# Mutating a nanobody against an L,D-TPase catalytic domain-containing protein

The target is a bacterial L,D-TPase catalytic domain-containing protein.

Target sequence: MDLIVKRVGDGWQASYGGKVWRAAVGRSGIQAEKTEGDGVSPIGCWPILRVLYRADKLAAPPVSVFETARIEPNDGWCDAPDHPDYNRPVSLPFEASHEEMWREDDVYDIVVVLGHNHDPIVPGAGSAIFLHVASEGYGPTAGCAALTREDLLEFLAMARPGTRLCFQGED

Starting nanobody: EVQLVESGGGLVQPGRSLTLSCAASGFTLSDLVLGWYRQAPGKQRELVAAIYREYINYADSVKGRFTISRDNAKNSIYLQMNSLRPEDTALYYCAAIDLRENIKPYWGQGTQVTVSS

Structure prediction before any mutation:
């Protein structure tokens, strides 16, 4: 059983085990072809690899059967397509282009790491495609899926081992 | 006042069974995540089994060997542990977790399970 993310009407929904939640996706929608920086949420089913969270913002770790780890202030994620650590976690300070995982806003309070462009890693095919906390108003992401904090916590509590996130295209 | 009290831990040989019990007082268990966690020395506390509404989940390492259940009339939850292995040795915690309050956990004090010959 997988978390299915798809367009419904003029918005986006995620569904799992009979539950349906409003979702946000990349600003360019769900598409078959993705390159770094294009705002696309890539069609396909991506395994959940682990859950990262802000231990300073949650009273306890998310309830989950997945490996769970704390986000630290010096955690980064390399998004430089020509770097050997492309689409991998890195420690800050870091020499190439990267995201900072310890954000000032709330969107990375919980980050579910997905197996998009992971094994093998193809340079330029996209990086840092996560499931994370939605911004207020469900603003579009740069390619990630997003749910509210409450909905994401509920999904994680329900999710079985081996669950994937599937960005489902229109037909 | 919310309390969770575990019992049933002990020293057992590999392959044997134990049943852990957790009695709750000061609240009802509806709409909470009800679960068992364990923590081995030097390791992080990990989920073993959880009930949330009609959804029951087990960690892969215990699937097929452990069974979680609840008894609403006794305000209690249980963990039946069969085919115990040395790697199941840990301090086991009962938990009731309210997802609405930015994860509001209620923990028991823990009960020790030791699996060794």
């Amino acid at each position: 059983m997988d978390l299915i993310v798809k367009r419904v009407g003029d918005g986006w929904q995620a569904s799992y085990g009979g539950k349906v939640w409003r979702a946000a996706v990349g600003r360019s929608g769900i598409q078959a072809e993705k390159t770094e920086g294009d705002g696309v949420s890539p069609i396909g089913c991506w395994p959940i690899l682990r859950v990262l969270y802000r231990a300073d913002k949650l009273a306890a770790p998310p309830v989950s059967v997945f490996e769970t780890a704390r986000i630290e202030p010096n955690d980064g994620w390399c998004d430089a397509p020509d770097h050997p650590d492309y689409n991998r976690p890195v420690s800050l300070p870091f020499e190439a282009s990267h995201e900072e995982m310890w954000r000032e806003d709330d969107v990375y309070d919980i980050v579910v790491v997905l197996g998009h462009n992971h094994d093998p890693i193809v340079p330029g095919a996209g990086s840092a495609i996560f499931l994370h906390v939605a911004s207020e108003g469900y603003g579009p992401t740069a390619g990630c899926a997003a749910l509210t904090r409450e909905d994401l916590l509920e999904f994680l509590a329900m999710a079985r081992p081996g669950t994937r996130l599937c960005f489902q295209g229109e037909d | 006042e919310v309390q969770l009290v575990e019992s049933g831990g002990g020293l057992v040989q590999p392959g044997r069974s134990l049943t852990l019990s957790c009695a709750a007082s000061g609240f009802t268990l509806s709409d909470l995540v009800l679960g068992w966690y364990r923590q081995a020395p030097g390791k992080q506390r990990e989920l073993v089994a959880a009930i949330y509404r009609e959804y029951i989940n087990y960690a892969d390492s215990v699937k097929g060997r452990f069974t979680i259940s609840r008894d609403n009339a006794k305000n209690s939850i249980y963990l039946q542990m069969n085919s115990l292995r040395p790697e199941d040795t840990a301090l086991y915690y009962c938990a009731a977790i309210d997802l609405r309050e930015n994860i509001k956990p209620y923990w028991g004090q823990g009960t020790q399970v030791t699996v060794s010959s």

Every structure and binding effect described here is predicted by computer rather than measured.

## Ile103Trp

Q: Ile103, in the nanobody's CDR3 loop, only grazes the target's Ala59. Does Ile103Trp hurt or help binding?

A: It helps, by prediction. Tryptophan hydrogen-bonds to the target backbone at Ala60 and Pro61 and rests against Ala60, Pro62, Val63 and Leu153. Engaging a nearly idle position probably explains the gain. This becomes the running best.

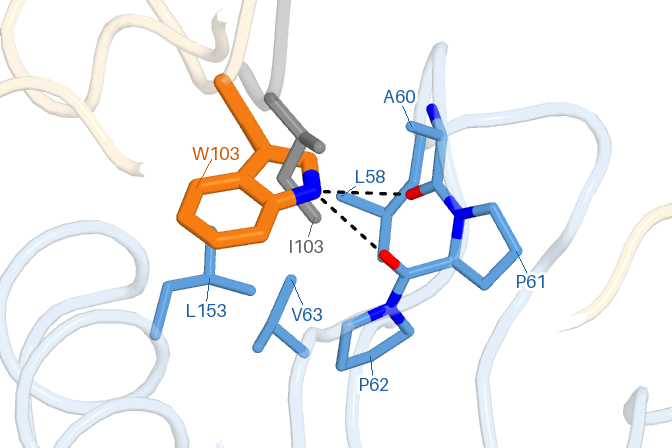
Ile103Trp, with the old side chain in gray, the new one in orange, and target residues including Ala60, Pro61, Val63 and Leu153 in blue. Here and below, any dashes link polar atoms that lie close in one sampled model; the description keeps to bonds found in a majority of the models.

## Leu99Asn

Q: CDR3's Leu99 lies against Leu153 and Glu154 on a target helix. Does Leu99Asn hurt binding?

A: Yes, predicted binding suffers badly, and no reliable bound arrangement emerges. Asparagine is close to leucine in size but polar, so it probably makes a poor cover for the target's greasy Leu153. Leu99 stays.

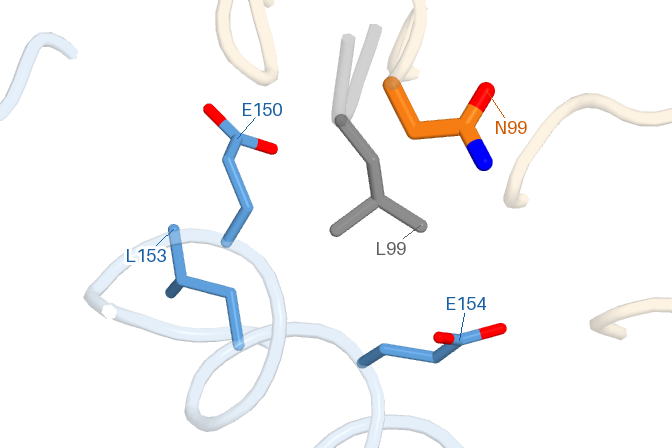
Leu99Asn beside target residues Glu150, Leu153 and Glu154.

## Trp103Phe

Q: The nanobody's Trp103 spans the target's Ala60 to Val63 loop and Leu153. Does the Trp103Phe candidate bind more tightly than the running best?

A: No; predicted binding is far weaker, and the nanobody cannot be placed with confidence. Phenylalanine is aromatic too, but has a different shape and lacks tryptophan's ring NH, so it may be unable to reproduce that fit. The mutation is dropped.

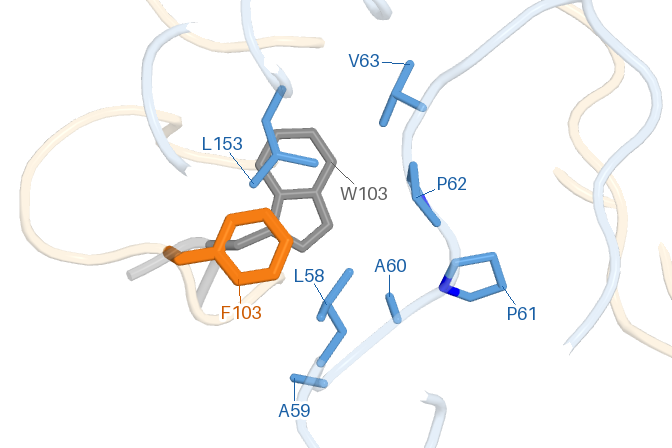
Trp103Phe with the target's Leu58 to Val63 stretch and Leu153.

## Asn57Arg

Q: Asn57, in CDR2, touches the target's Val65 and hydrogen-bonds to the backbone of its Ala157. Asn57Arg: good idea or bad idea for binding?

A: Bad idea; computed binding drops sharply, leaving no trustworthy complex to inspect. Asparagine's short amide suits a close approach to the target backbone, where a long, charged arginine probably cannot fit. Asn57 stays.

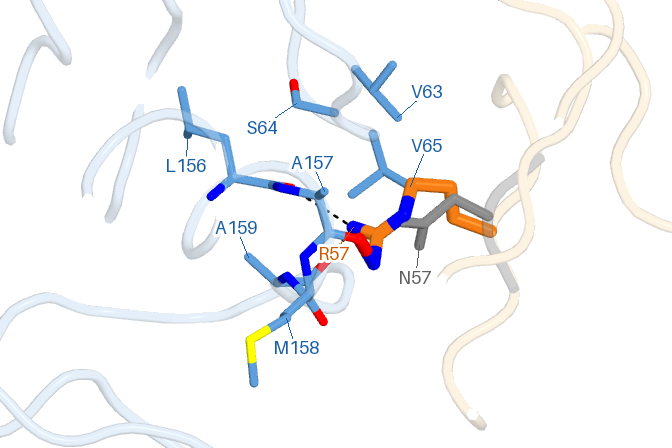
Asn57Arg near target residues Val63, Val65, Ala157 and Met158.

## Leu99Tyr

Q: The nanobody's Leu99 sits on the target's Leu153 and Glu154. Does Leu99Tyr hurt or help?

A: It hurts predicted binding severely, and the binding position becomes uncertain. With both asparagine and tyrosine faring poorly, this spot on the helix seems to prefer a medium-sized, nonpolar partner. The running best is unchanged.

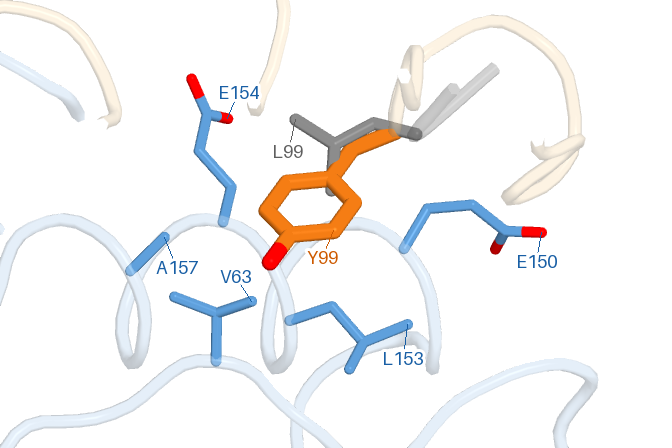
Leu99Tyr with target residues including Leu153, Glu154 and Ala157.

## Asn102Gly

Q: CDR3's Asn102 hydrogen-bonds to the target's Arg149. Does Asn102Gly hurt binding?

A: No, it is predicted to help. Glycine only skims the target's Arg149 and Glu150, but contacts change elsewhere. The nanobody's Tyr37 meets target Pro61, its Ala50 meets target Val63, and its Gln44 hydrogen-bonds to target Arg70. Meanwhile its Tyr55 and Trp103 lose their bonds to the target backbone at Gly17 and Pro61, respectively. Removing the asparagine may let the nanobody settle more favorably. The mutation is carried forward.

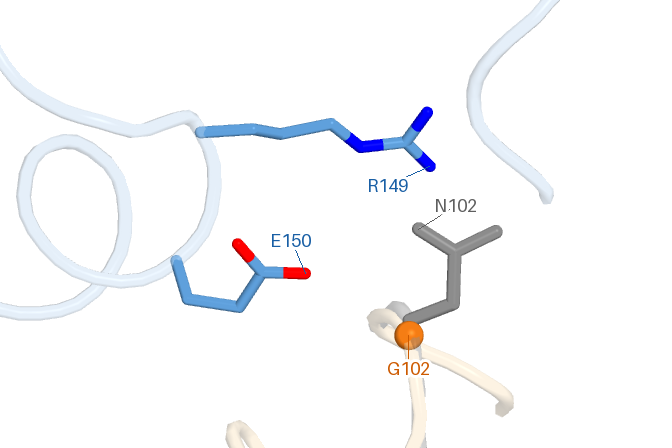
Asn102Gly beside the target's Arg149 and Glu150.

## Val33Ile

Q: Val33, in CDR1, leans on the target's Val63. Does the Val33Ile candidate bind more tightly than the running best?

A: Yes, the model has it binding more tightly. Isoleucine makes only glancing contact with the target's Val63 and Ala157, which does not explain the gain. A new hydrogen bond from the nanobody's Tyr37 to the backbone of target Pro61 may contribute. Ile33 joins the running best.

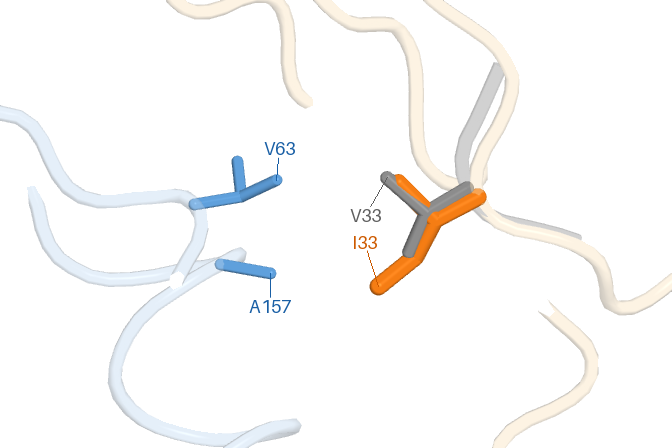
Val33Ile with target residues Val63 and Ala157.

## Ile33Asp + Trp103Phe

Q: The nanobody's Ile33 brushes target Val63 and Ala157. Its Trp103 now contacts target Leu58, Pro62, Val63 and Leu153, and bonds to the target backbone at Ala60. Ile33Asp + Trp103Phe: good idea or bad idea?

A: Bad idea; predicted binding falls steeply, with no dependable docking arrangement. A charge beside nonpolar residues is plausibly costly, but Trp103Phe has already done badly alone, so the aspartate's share is unknown. Neither mutation is kept.

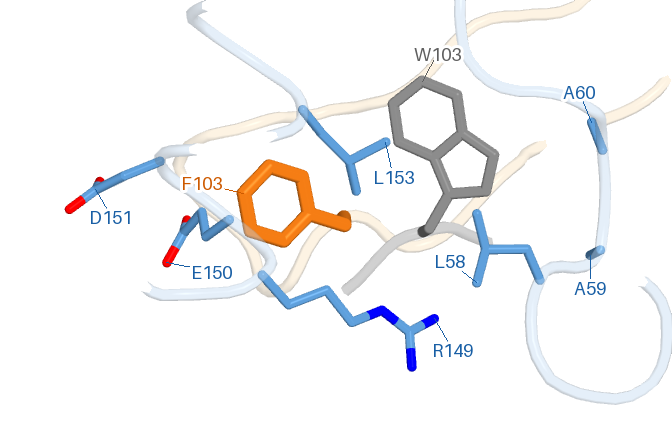
Trp103Phe from this candidate, laid onto the earlier design's pose, near target residues including Leu58, Ala60, Arg149 and Leu153.

## Trp103Val

Q: The nanobody's Trp103 still bridges the target's Ala60 loop and Leu153. Does Trp103Val hurt or help binding?

A: It helps in the prediction. Valine gives up the loop and nestles against Arg149, Glu150 and Leu153 on the target helix, while the nanobody's Ile33 closes onto target Val63. A snug fit apparently matters more than size, and this position offers more than one way to get it. Val103 is carried forward.

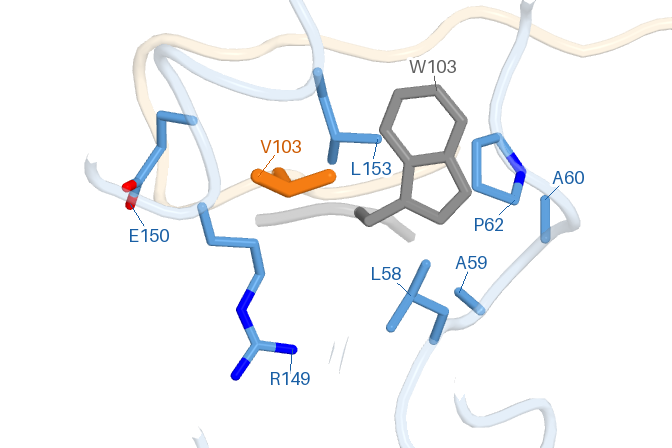
Trp103Val with target residues including Ala60, Arg149, Glu150 and Leu153.

## Tyr55Phe

Q: CDR2's Tyr55 rests on the target's Met158 and Arg160. Does Tyr55Phe, which removes only the hydroxyl, hurt binding?

A: Yes, it hurts modelled binding. The ring keeps target Met158 but leaves Arg160, and the nanobody's Ile56 backbone and Asn57 both lose hydrogen bonds to that arginine. The hydroxyl may help position this edge of the interface. Tyr55 stays.

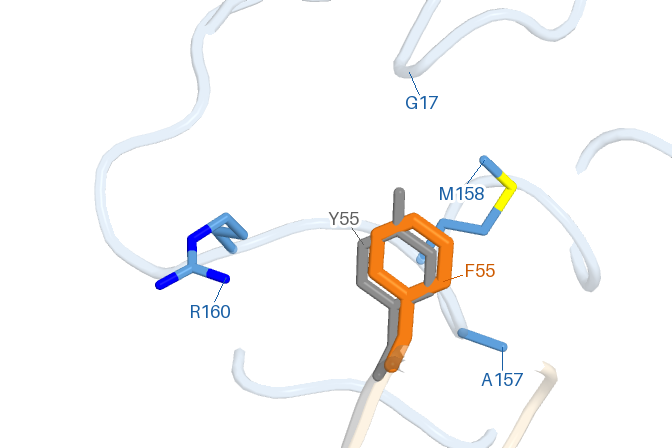
Tyr55Phe near the target's Gly17, Ala157, Met158 and Arg160.

## Gly102His + Pro105Gly

Q: In CDR3, Gly102 hardly reaches the target's Glu150, and Pro105 sits against the target's Ala59. Does Gly102His + Pro105Gly bind more tightly than the running best?

A: Yes, tighter binding is predicted. Histidine only grazes target Glu150, and Gly105 has no lasting contact. Elsewhere, the nanobody's Leu99 gains target Glu150 and its Trp107 gains target Ala59, while its Asn57 loses a bond to the backbone of target Val65. CDR3 may be rearranging to suit its neighbors, though neither mutation can be credited alone. Both are kept.

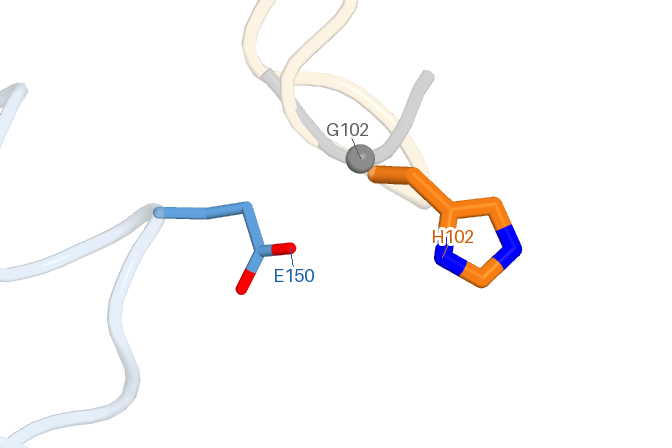
Gly102His beside the target's Glu150.

## Tyr55Phe with the altered CDR3

Q: The nanobody's Tyr55 now touches only the target's Met158. Tyr55Phe in this setting: good idea or bad idea?

A: Bad idea; expected binding drops a long way. Phenylalanine still touches target Met158. The nanobody's Tyr37 loses target Ala60, and its Trp107 trades packing against target Ala59 for a hydrogen bond to that residue's backbone. These small changes do not explain so large a loss, but the hydroxyl is again favored. Tyr55 stays.

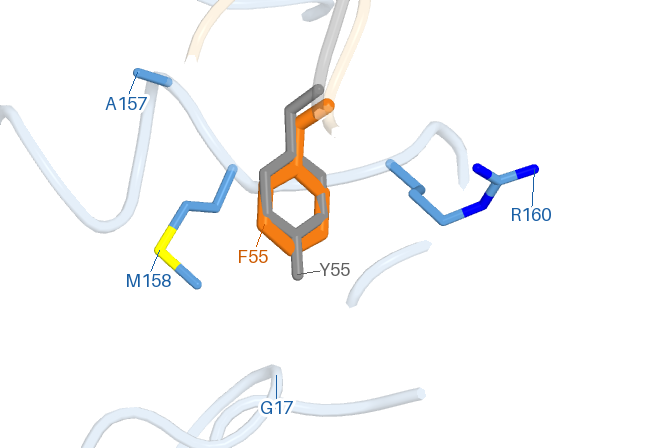
Tyr55Phe with target residues Gly17, Ala157, Met158 and Arg160.

## Leu32Ala

Q: Leu32, in CDR1, makes no consistent contact with the target. Does Leu32Ala hurt or help?

A: It hurts predicted binding. Alanine makes no consistent contact either, so the interface offers no explanation. Leucine may support the loop's shape from within the nanobody, and it is retained.

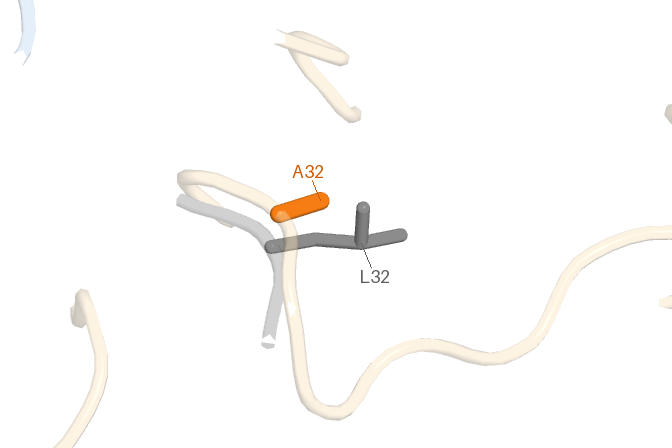
Leu32Ala, with no target residue close enough to draw.

## Arg100Lys

Q: CDR3's Arg100 has no stable partner on the target. Does Arg100Lys hurt binding?

A: No, computed binding is essentially unchanged. Lysine also finds no partner and keeps the positive charge, so the target probably sees little difference. The running best keeps Arg100.

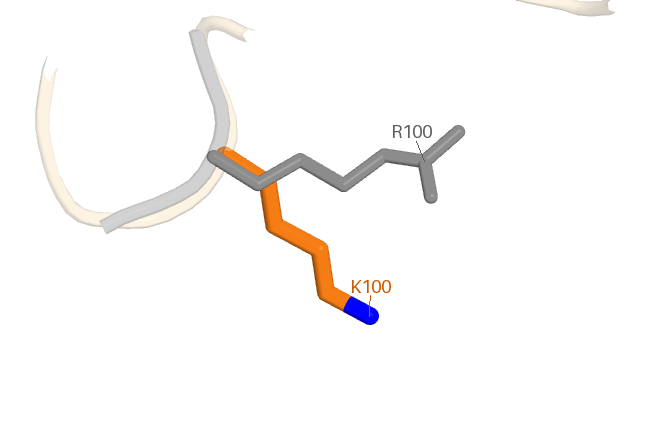
Arg100Lys, with no target residue near enough to appear.

## Ala50Ile

Q: CDR2's Ala50 sits against the target's Val63. Does the Ala50Ile candidate bind more tightly than the running best?

A: No; modelled binding is much weaker. Isoleucine reaches target Val63 and Ser64, and the nanobody shifts. Its Leu47 gains target Val65 and its Asn57 bonds to the target backbone at Met158 and Ala159, but its Tyr37 loses target Ala60 and Pro61, hydrogen bond included. The extra bulk probably levers the framework away from that loop. Ala50 stays.

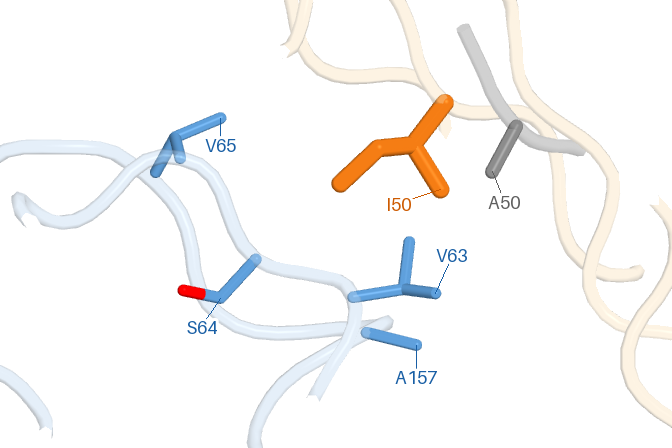
Ala50Ile near the target's Val63, Ser64, Val65 and Ala157.

## Asn57Trp

Q: The nanobody's Asn57 now touches target Val63 and hydrogen-bonds to the backbone of target Ala157. Asn57Trp: good idea or bad idea?

A: Bad idea; predicted affinity plunges, and no convincing complex forms in the model. Like arginine, tryptophan is probably too large to take over asparagine's close bond to the backbone. The mutation is dropped.

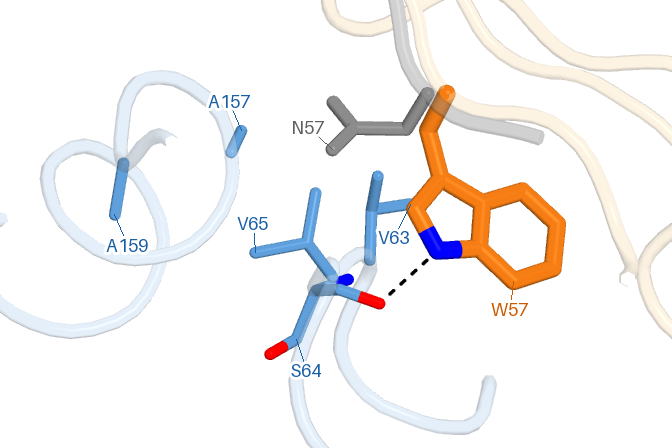
Asn57Trp with target residues including Val63, Val65 and Ala157.

## The resulting nanobody

The overall best is the Gly102His + Pro105Gly candidate. Relative to the start it carries Val33Ile + Asn102His + Ile103Val + Pro105Gly. Its predicted binding is far better, and its interface is modelled with confidence.

Final nanobody: EVQLVESGGGLVQPGRSLTLSCAASGFTLSDLILGWYRQAPGKQRELVAAIYREYINYADSVKGRFTISRDNAKNSIYLQMNSLRPEDTALYYCAAIDLREHVKGYWGQGTQVTVSS

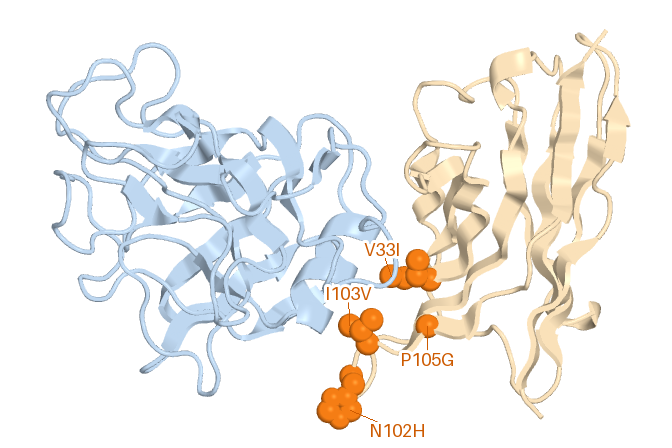
The whole final complex, with the target in pale blue, the nanobody in pale orange, and side chains that differ from the start as orange spheres.

## What this target wants from a binder

The predictions favor a binder that holds both the target's Ala59 to Val63 loop and its helical stretch from Arg149 to Met158. Target Val63 is the hub, surrounded by the nanobody's Ile33, Leu47, Ala50 and Asn57. Nonpolar side chains suit the first three, provided position 50 stays small. Position 57 does best with a short amide that bonds to the backbone of target Ala157. The nanobody's framework adds aromatic contacts along the loop, with Tyr37 on target Ala60 and Pro61, and Trp107 on target Ala59 and Ala60.

Against the helix, the predictions favor aliphatic side chains, leucine at nanobody position 99 and compact valine at 103. The nanobody's Tyr52, never varied here, lies along the helix and hydrogen-bonds to target Glu154. Its Tyr55 covers target Met158 and does better with its hydroxyl. His102 and Gly105 are favored as a pair despite making little contact themselves.

The nanobody changes to avoid, by these predictions, are added bulk at 50 or 57, asparagine or tyrosine at 99, and phenylalanine at 55 or 103. Residues without target contacts need care too: swapping Arg100 for lysine is computed to be harmless, but trimming Leu32 to alanine weakens predicted binding.